How does a small protein grip a surface that mixes acidic side chains, nonpolar patches and exposed backbone? Each calls for different chemistry, and any polar group stripped of water needs a new partner. That is the problem at this site on a GNAT family acetyltransferase, where helices lie beside loops and a stretch of strand.

The target sequence: MGTSLAEIDVRHTAADSPEAAELLREYVTELVRRLQGSEPSSAEVDAAQAEQPNDDLTPPDGAFLLAYTAGRAAGCAGVRRLDTHTWELKRMFVRPSSRGLGVGRRLLEVAEEHARESGAETMVLDTRSDLIEARTLYAAHGYVEVSDYNGSVYADHWFAKLLT

The starting design, a 63-residue minibinder with three helices: PPPPYGFLYILLQKLAPSMPPEEFQEFYEFIERLEAGARAGNTEKSPDDRRVARKMRRRIRQL

Modelled complex:
């Protein structure tokens, strides 16, 4: 029996809300696991989380988004202004159990619309080479690879898209 | 408050057994410069800092 097409509901929310905090810790945990090649300790996740503050993912120069499927939080993304014309996508994460349902696509669409409505001409992002699903998503949605714009030691690929 | 690049120091410690001492010192000084920049509110990286970031990125991928 096919699953009914559950609506993916994307909402603006505070990055420090309980549901957001839970997803963001899962995001950081997966990031650390991939960076070091082993299961992280709680202390390692705490250190990485302290390095990844979310206070710039707040209006008016940022936003944080939660996606829901079937009434449960399924993923998140944040955006922030880098300059007058450029916004950056951060914290794109979809729970493993919710992958393949279009959650990442919906998060990306809402993030781009918010940035565009806020005056952005360009959206940029960085990602890791081993996050193949995310790279596939960005390529399918018009992102092209660009030069390293931020010098991040954690990223392998940098992308940009014109929103205008 | 915790240092803004505390996890980078953790990764450097994990890499240390596999790197020459001069490379360890180069990365340590790079993280120190990132820390100083964060305190001064300056996130711009020099061309040399970008070079060291690329080197460190390659080492991290080997973990």
């Amino acid at each position: 029996m096919g699953t009914s097409l559950a609506e993916i509901d994307v909402r603006h929310t505070a990055a420090d809300s309980p549901e957001a905090a839970e997803l963001l810790r899962e995001y950081v945990t997966e990031l650390v696991r991939r960076l070091q090649g082993s299961e992280p300790s709680s202390a390692e996740v705490d250190a990485a989380q302290a390095e990844q503050p979310n206070d710039d993912l707040t209006p008016p120069d940022g936003a944080f988004l939660l996606a829901y499927t079937a009434g449960r939080a399924a993923g998140c993304a944040g955006v922030r202004r880098l300059d007058t014309h450029t916004w950056e996508l951060k914290r794109m994460f979809v729970r493993p159990s919710s992958r393949g349902l279009g959650v990442g696509r919906r998060l990306l669409e809402v993030a781009e619309e918010h940035a565009r409505e806020s005056g952005a001409e360009t959206m940029v992002l960085d990602t890791r080479s081993d996050l193949i699903e995310a790279r596939t998503l960005y390529a399918a949605h018009g992102y092209v690879e660009v030069s390293d714009y931020n010098g991040s030691v954690y990223a392998d690929h940098w992308f940009a898209k014109l929103l205008t | 408050p915790p240092p803004p690049y505390g996890f980078l120091y953790i990764l450097l410690q994990k890499l240390a057994p596999s790197m020459p001492p001069e490379e360890f010192q180069e990365f340590y000084e790079f993280i120190e410069r990132l820390e100083a920049g964060a305190r001064a509110g300056n996130t711009e990286k020099s061309p040399d800092d970008r070079r060291v970031a690329r080197k460190m990125r390659r080492r991290i991928r080997q973990l």

The target's helices offer V32, L35, Q36, E44 and E51, among others, while a loop from D148 to A155 leads into the strand bearing D156 and W158. Every structure and every shift in binding described here is a computational prediction, unconfirmed by measurement. Each mutant is compared with the template, meaning the best design so far.

In what direction, if any, would K45L move binding to the target? Predicted binding stays about where it is. Binder K45, in a loop, hydrogen bonds to the backbone of target N150 and rests against G151. Leucine keeps only the G151 contact, which suggests the hydrogen bond adds little. The starting design remains the template.

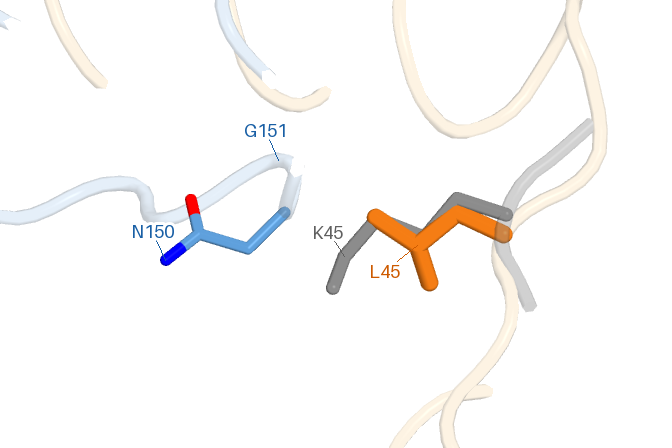
K45L beside target N150 and G151, with the old side chain gray, the new one orange and target residues blue. In every panel, a dashed line is a polar contact in that particular model; the text counts only contacts that most of the models share.

Would the mutant with K45E, A53R and L63Q bind better or worse than the template? Far worse, by prediction, with no reliable bound arrangement. In the template, binder K45 meets target N150 and G151, A53 in helix 3 grazes G151 and V153, and terminal L63 touches Q36. Arginine might crowd the target loop, or glutamate repel its acidic D148, but no swap can be singled out.

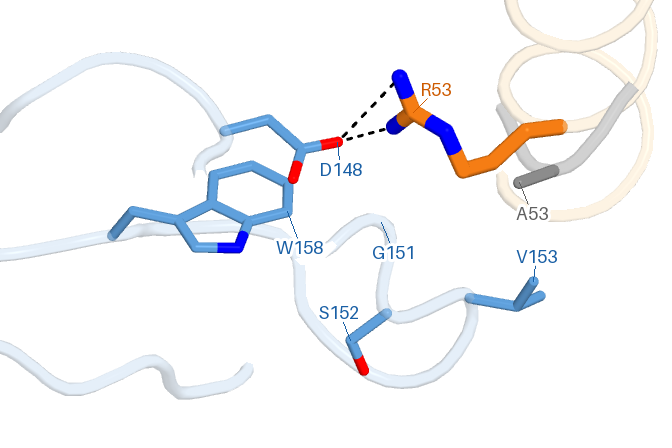
A53R with target D148, G151, S152, V153 and W158.

What happens to affinity when R57Q is introduced into the binder? Computed affinity falls. From helix 3, R57 forms a salt bridge with target D148, hydrogen bonds to the S152 and A155 backbone, and lies against V153 and W158. Glutamine touches V153, A155 and D156 without those polar links, probably because it is shorter and uncharged. Binder L8 also loses its backbone hydrogen bond to target E51.

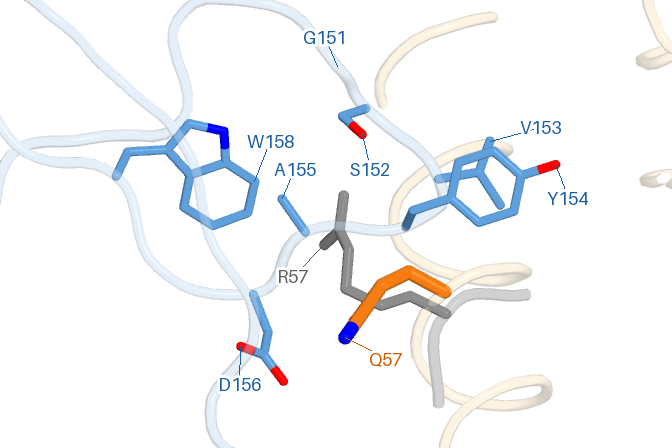
R57Q with target residues including V153, A155, D156 and W158.

So if I introduce F7S, does binding go down? Yes, it is predicted to drop sharply. Binder F7, in helix 1, nestles among target V32, A47, A48 and Y154, and its backbone hydrogen bonds to E51. The serine mutant cannot be placed with confidence. A small polar side chain presumably leaves this hydrophobic patch unfilled.

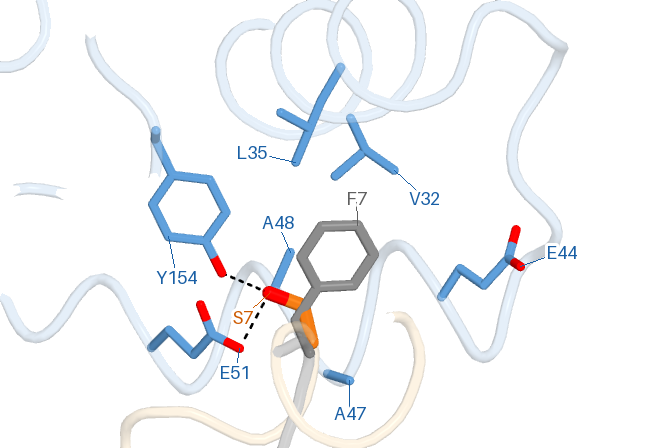
F7S with target residues including V32, A47, A48 and Y154.

How, does P4A change binding? It boosts modelled binding. Either residue, in the binder's opening loop, only brushes target E51, and binder P2 loses its contact with target A50. The contacts do not explain the gain, though replacing a rigid proline may let the loop settle differently. The P4A mutant becomes the template.

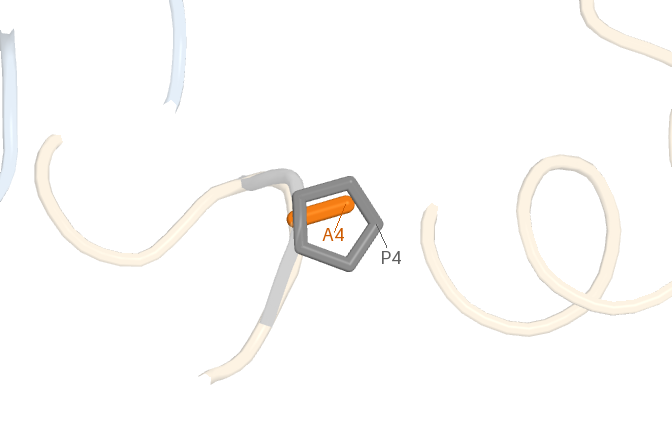
P4A, with no target residue close enough to draw.

Can I order E35S without worrying about losing binding? No, binding is expected to drop. Neither residue at this position in binder helix 2 has a lasting contact with the target, and binder G6 even gains a backbone hydrogen bond to target E51. The interface offers no explanation, although serine's weaker preference for helices could play a part.

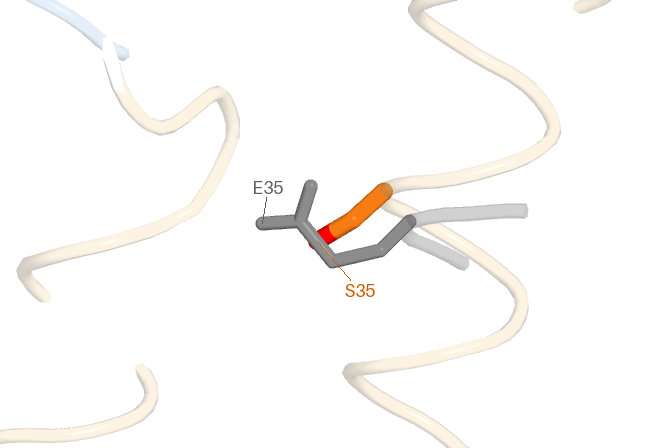
E35S, with no target residue near enough to show.

Which way, if at all, would R57L move binding? Steeply downward, the prediction says. Leucine sits against target Y154, A155 and D156, but gives up arginine's salt bridge to D148 and hydrogen bonds to S152 and A155. The binder's opening loop gains contacts, while its F7, K14 and M56 lose some. With glutamine also falling short, this position appears to need arginine's charge and hydrogen bond donors.

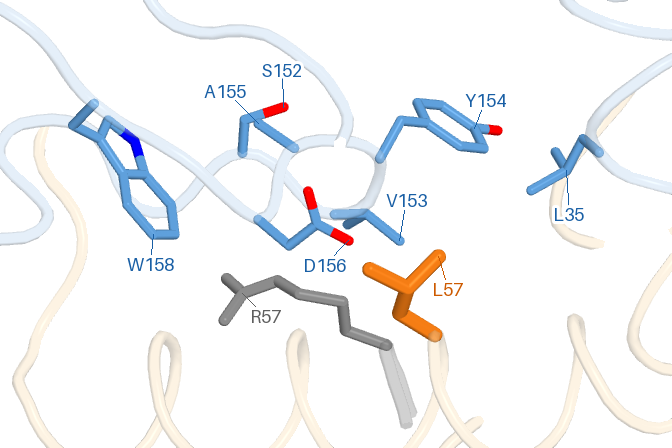
R57L with target residues including S152, Y154, A155 and D156.

Would a mutant carrying Y5K, K14M and L63I bind better or worse than the template? It is predicted to bind much worse, and no dependable complex emerges. In the template, binder Y5 in the opening loop touches target E51, L63 touches Q36, and K14 in helix 1 meets Q36 and pairs with E44. Methionine cannot keep that salt bridge, a plausible cause that these combined swaps do not isolate.

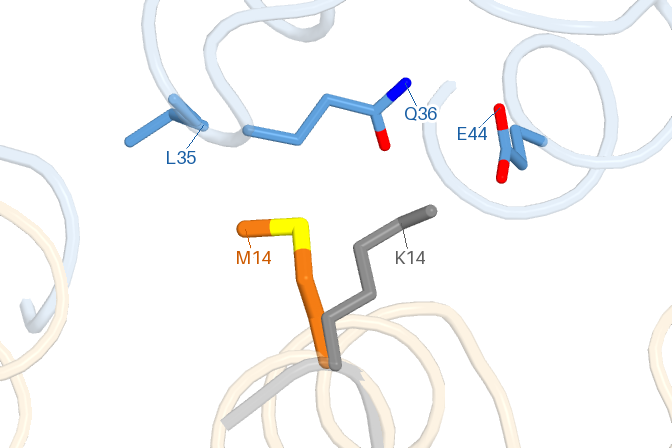
K14M, laid onto the earlier design's pose, with target L35, Q36 and E44.

What happens to affinity when K14F goes into the binder? Predicted affinity falls a long way. Phenylalanine still touches target Q36, and binder L11 gains a contact with target L35, but the salt bridge to E44 disappears. The likely lesson is that a nonpolar ring cannot stand in for a positive charge beside this carboxylate.

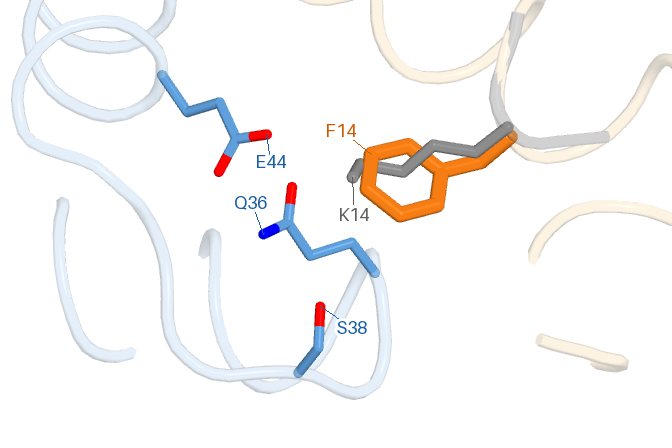
K14F with target Q36, S38 and E44.

If I introduce I10L, L11E and K45H together, does binding go down? Yes, computed binding drops heavily, leaving the binder's placement uncertain. In the template, I10 and L11 of helix 1 lean on target E44 and Q36 respectively, and binder K45 touches G151. A new negative charge near the acidic target helix could be costly, but the other swaps may share the blame.

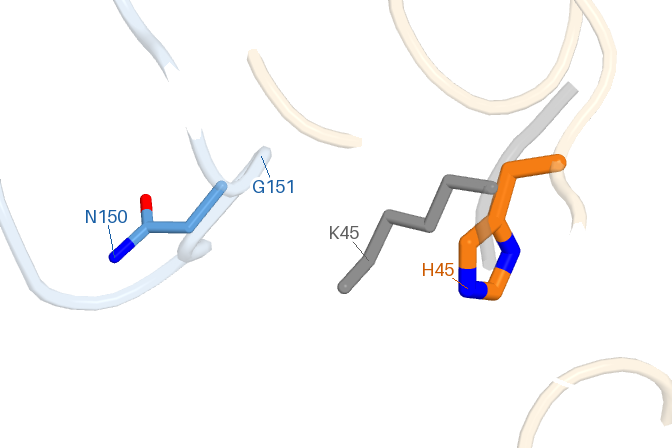
K45H, laid onto the earlier design's pose, with target N150 and G151.

Briefly, how does R50Y change binding? It strengthens predicted binding. Binder R50, in helix 3, holds target D148 through a salt bridge and a hydrogen bond to its backbone. Tyrosine instead lies along D148, Y149, N150 and G151, hydrogen bonding to the backbone of Y149 and N150. A broad ring with a polar tip seems to suit this exposed loop. R50Y joins P4A in the template.

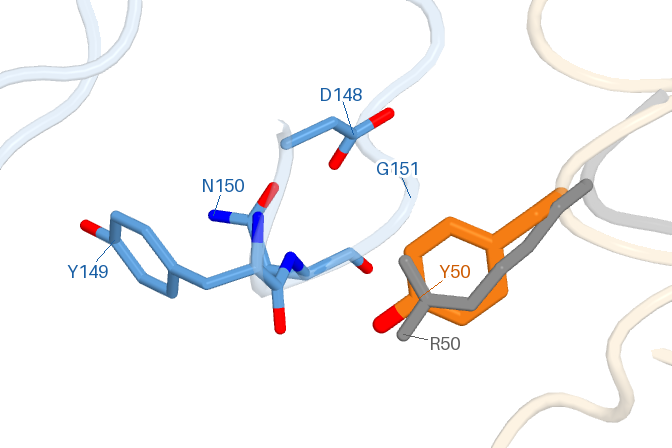
R50Y with target D148, Y149, N150 and G151.

Can I order L63Q without fear of losing binding? Yes, binding is expected to hold roughly steady. At the binder's last position, glutamine keeps leucine's contact with target Q36 and adds a hydrogen bond to the L35 backbone, while binder L11 gains contacts with both. The new bond may only repay the cost of displacing water. The template keeps leucine.

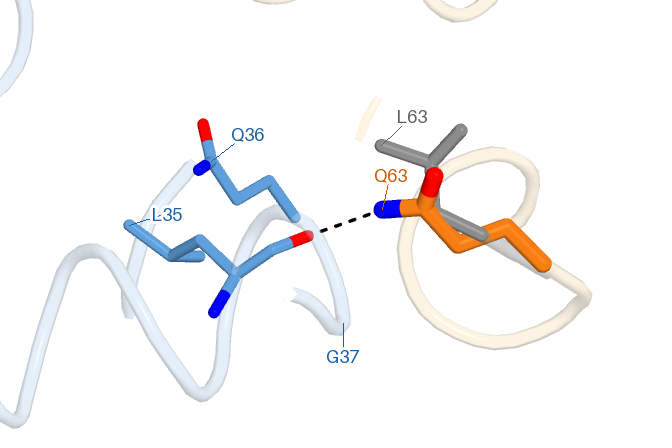
L63Q with target L35, Q36 and G37.

In what direction, if any, would Y50I move binding? Downward, as modelled. Tyrosine's close fit along target D148 to G151 and its hydrogen bonds give way to glancing contact with D148 and G151. Isoleucine is shorter and has no hydroxyl, so hydrophobicity alone appears insufficient here.

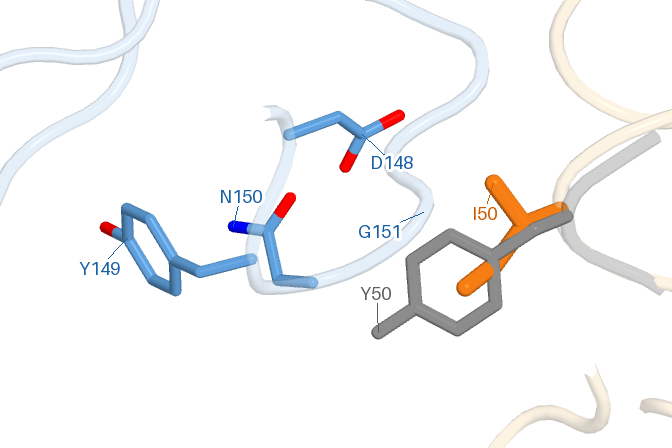
Y50I with target D148, Y149, N150 and G151.

Would the mutant with Y5Q, F7I and A53P bind better or worse than the template? Far worse is the prediction, with no trustworthy bound structure. In the template, binder Y5 touches target E51, F7 fills the patch around V32 and Y154, and A53 skims G151 and V153. Isoleucine may fill the patch poorly, and proline may distort helix 3, but the effects cannot be separated.

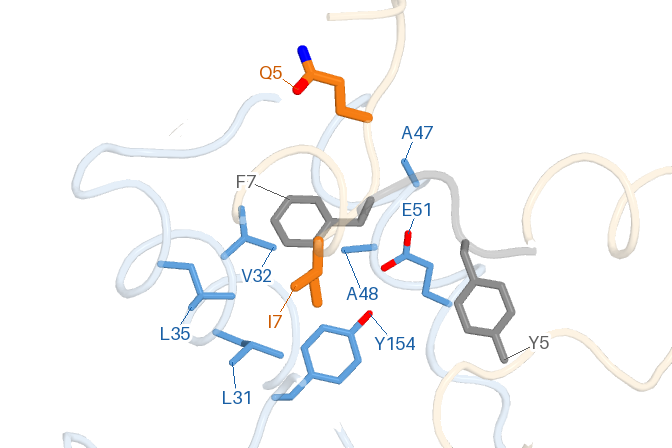
F7I and Y5Q with target residues including V32, A47, A48, E51 and Y154.

What happens to affinity when Y5F is introduced? Computed affinity holds about steady. Either ring rests on target E51, so the hydroxyl seems dispensable. Binder P3 gains contacts with target E51 and P53, and binder A4 a backbone hydrogen bond with target A50, while binder F7 loses its hydrogen bond to E51. The template is unchanged.

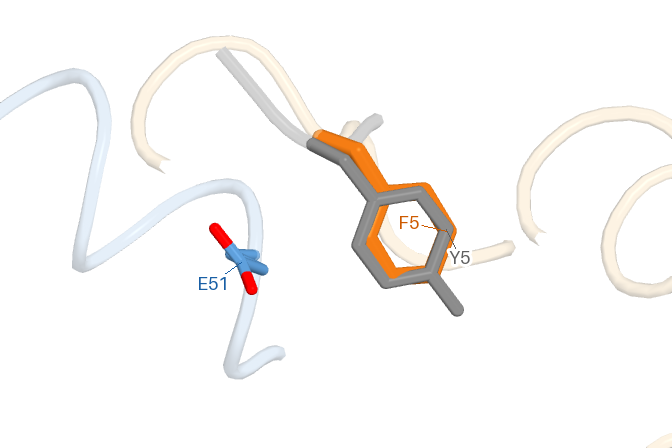
Y5F with target E51.

So if I introduce Y5F, L8M and L15M, does binding go down? No, it is predicted to go up, and all these swaps enter the template. In binder helix 1, M8 keeps leucine's backbone hydrogen bond to target E51 and its contacts with V153 and Y154, and now also presses against E51. Binder F5 still touches E51, with the same nearby shifts as Y5F alone, and position 15 has no stable target contact before or after. Since Y5F alone changes little, the methionines probably matter. Flexible M8 may fit more snugly, but neither is tested separately.

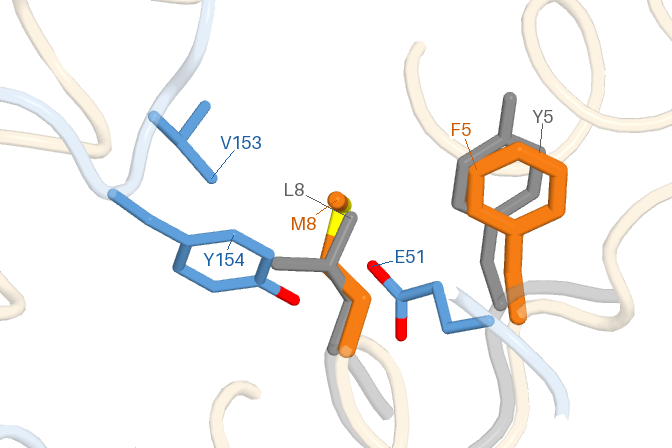
L8M and Y5F with target E51, V153 and Y154.

The best design carries P4A, Y5F, L8M, L15M and R50Y. It is predicted to bind far better than the start, through a confidently modelled interface.

Its sequence: PPPAFGFMYILLQKMAPSMPPEEFQEFYEFIERLEAGARAGNTEKSPDDYRVARKMRRRIRQL

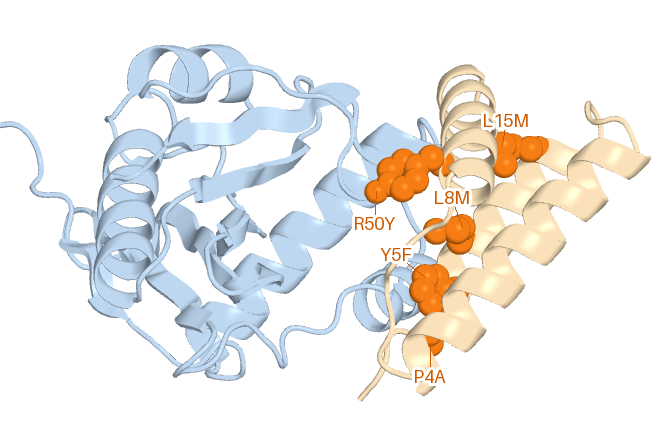
The final complex, with the target pale blue, the binder pale orange and side chains that differ from the start as orange spheres.

For this target, the predictions favor a binder that combines hydrophobic packing with well-placed positive charges. The best-supported choices are phenylalanine at 7 for the target's V32, A47, A48 and Y154 patch, lysine at 14 for E44, arginine at 57 for D148 and the loop backbone, and tyrosine at 50 along D148 to G151. Nonpolar binder residues M8, F30, M56 and I60 surround target V153, and binder R61 pairs with target D156, though their individual contributions are untested. Alanine is favored over proline at 4, while 5, 45 and 63 tolerate the single swaps tried.

The predictions argue against a small polar residue at 7, uncharged replacements at 14 or 57, and a short aliphatic side chain at 50. They also disfavor serine at 35, a reminder that a position outside the interface is not necessarily free to change.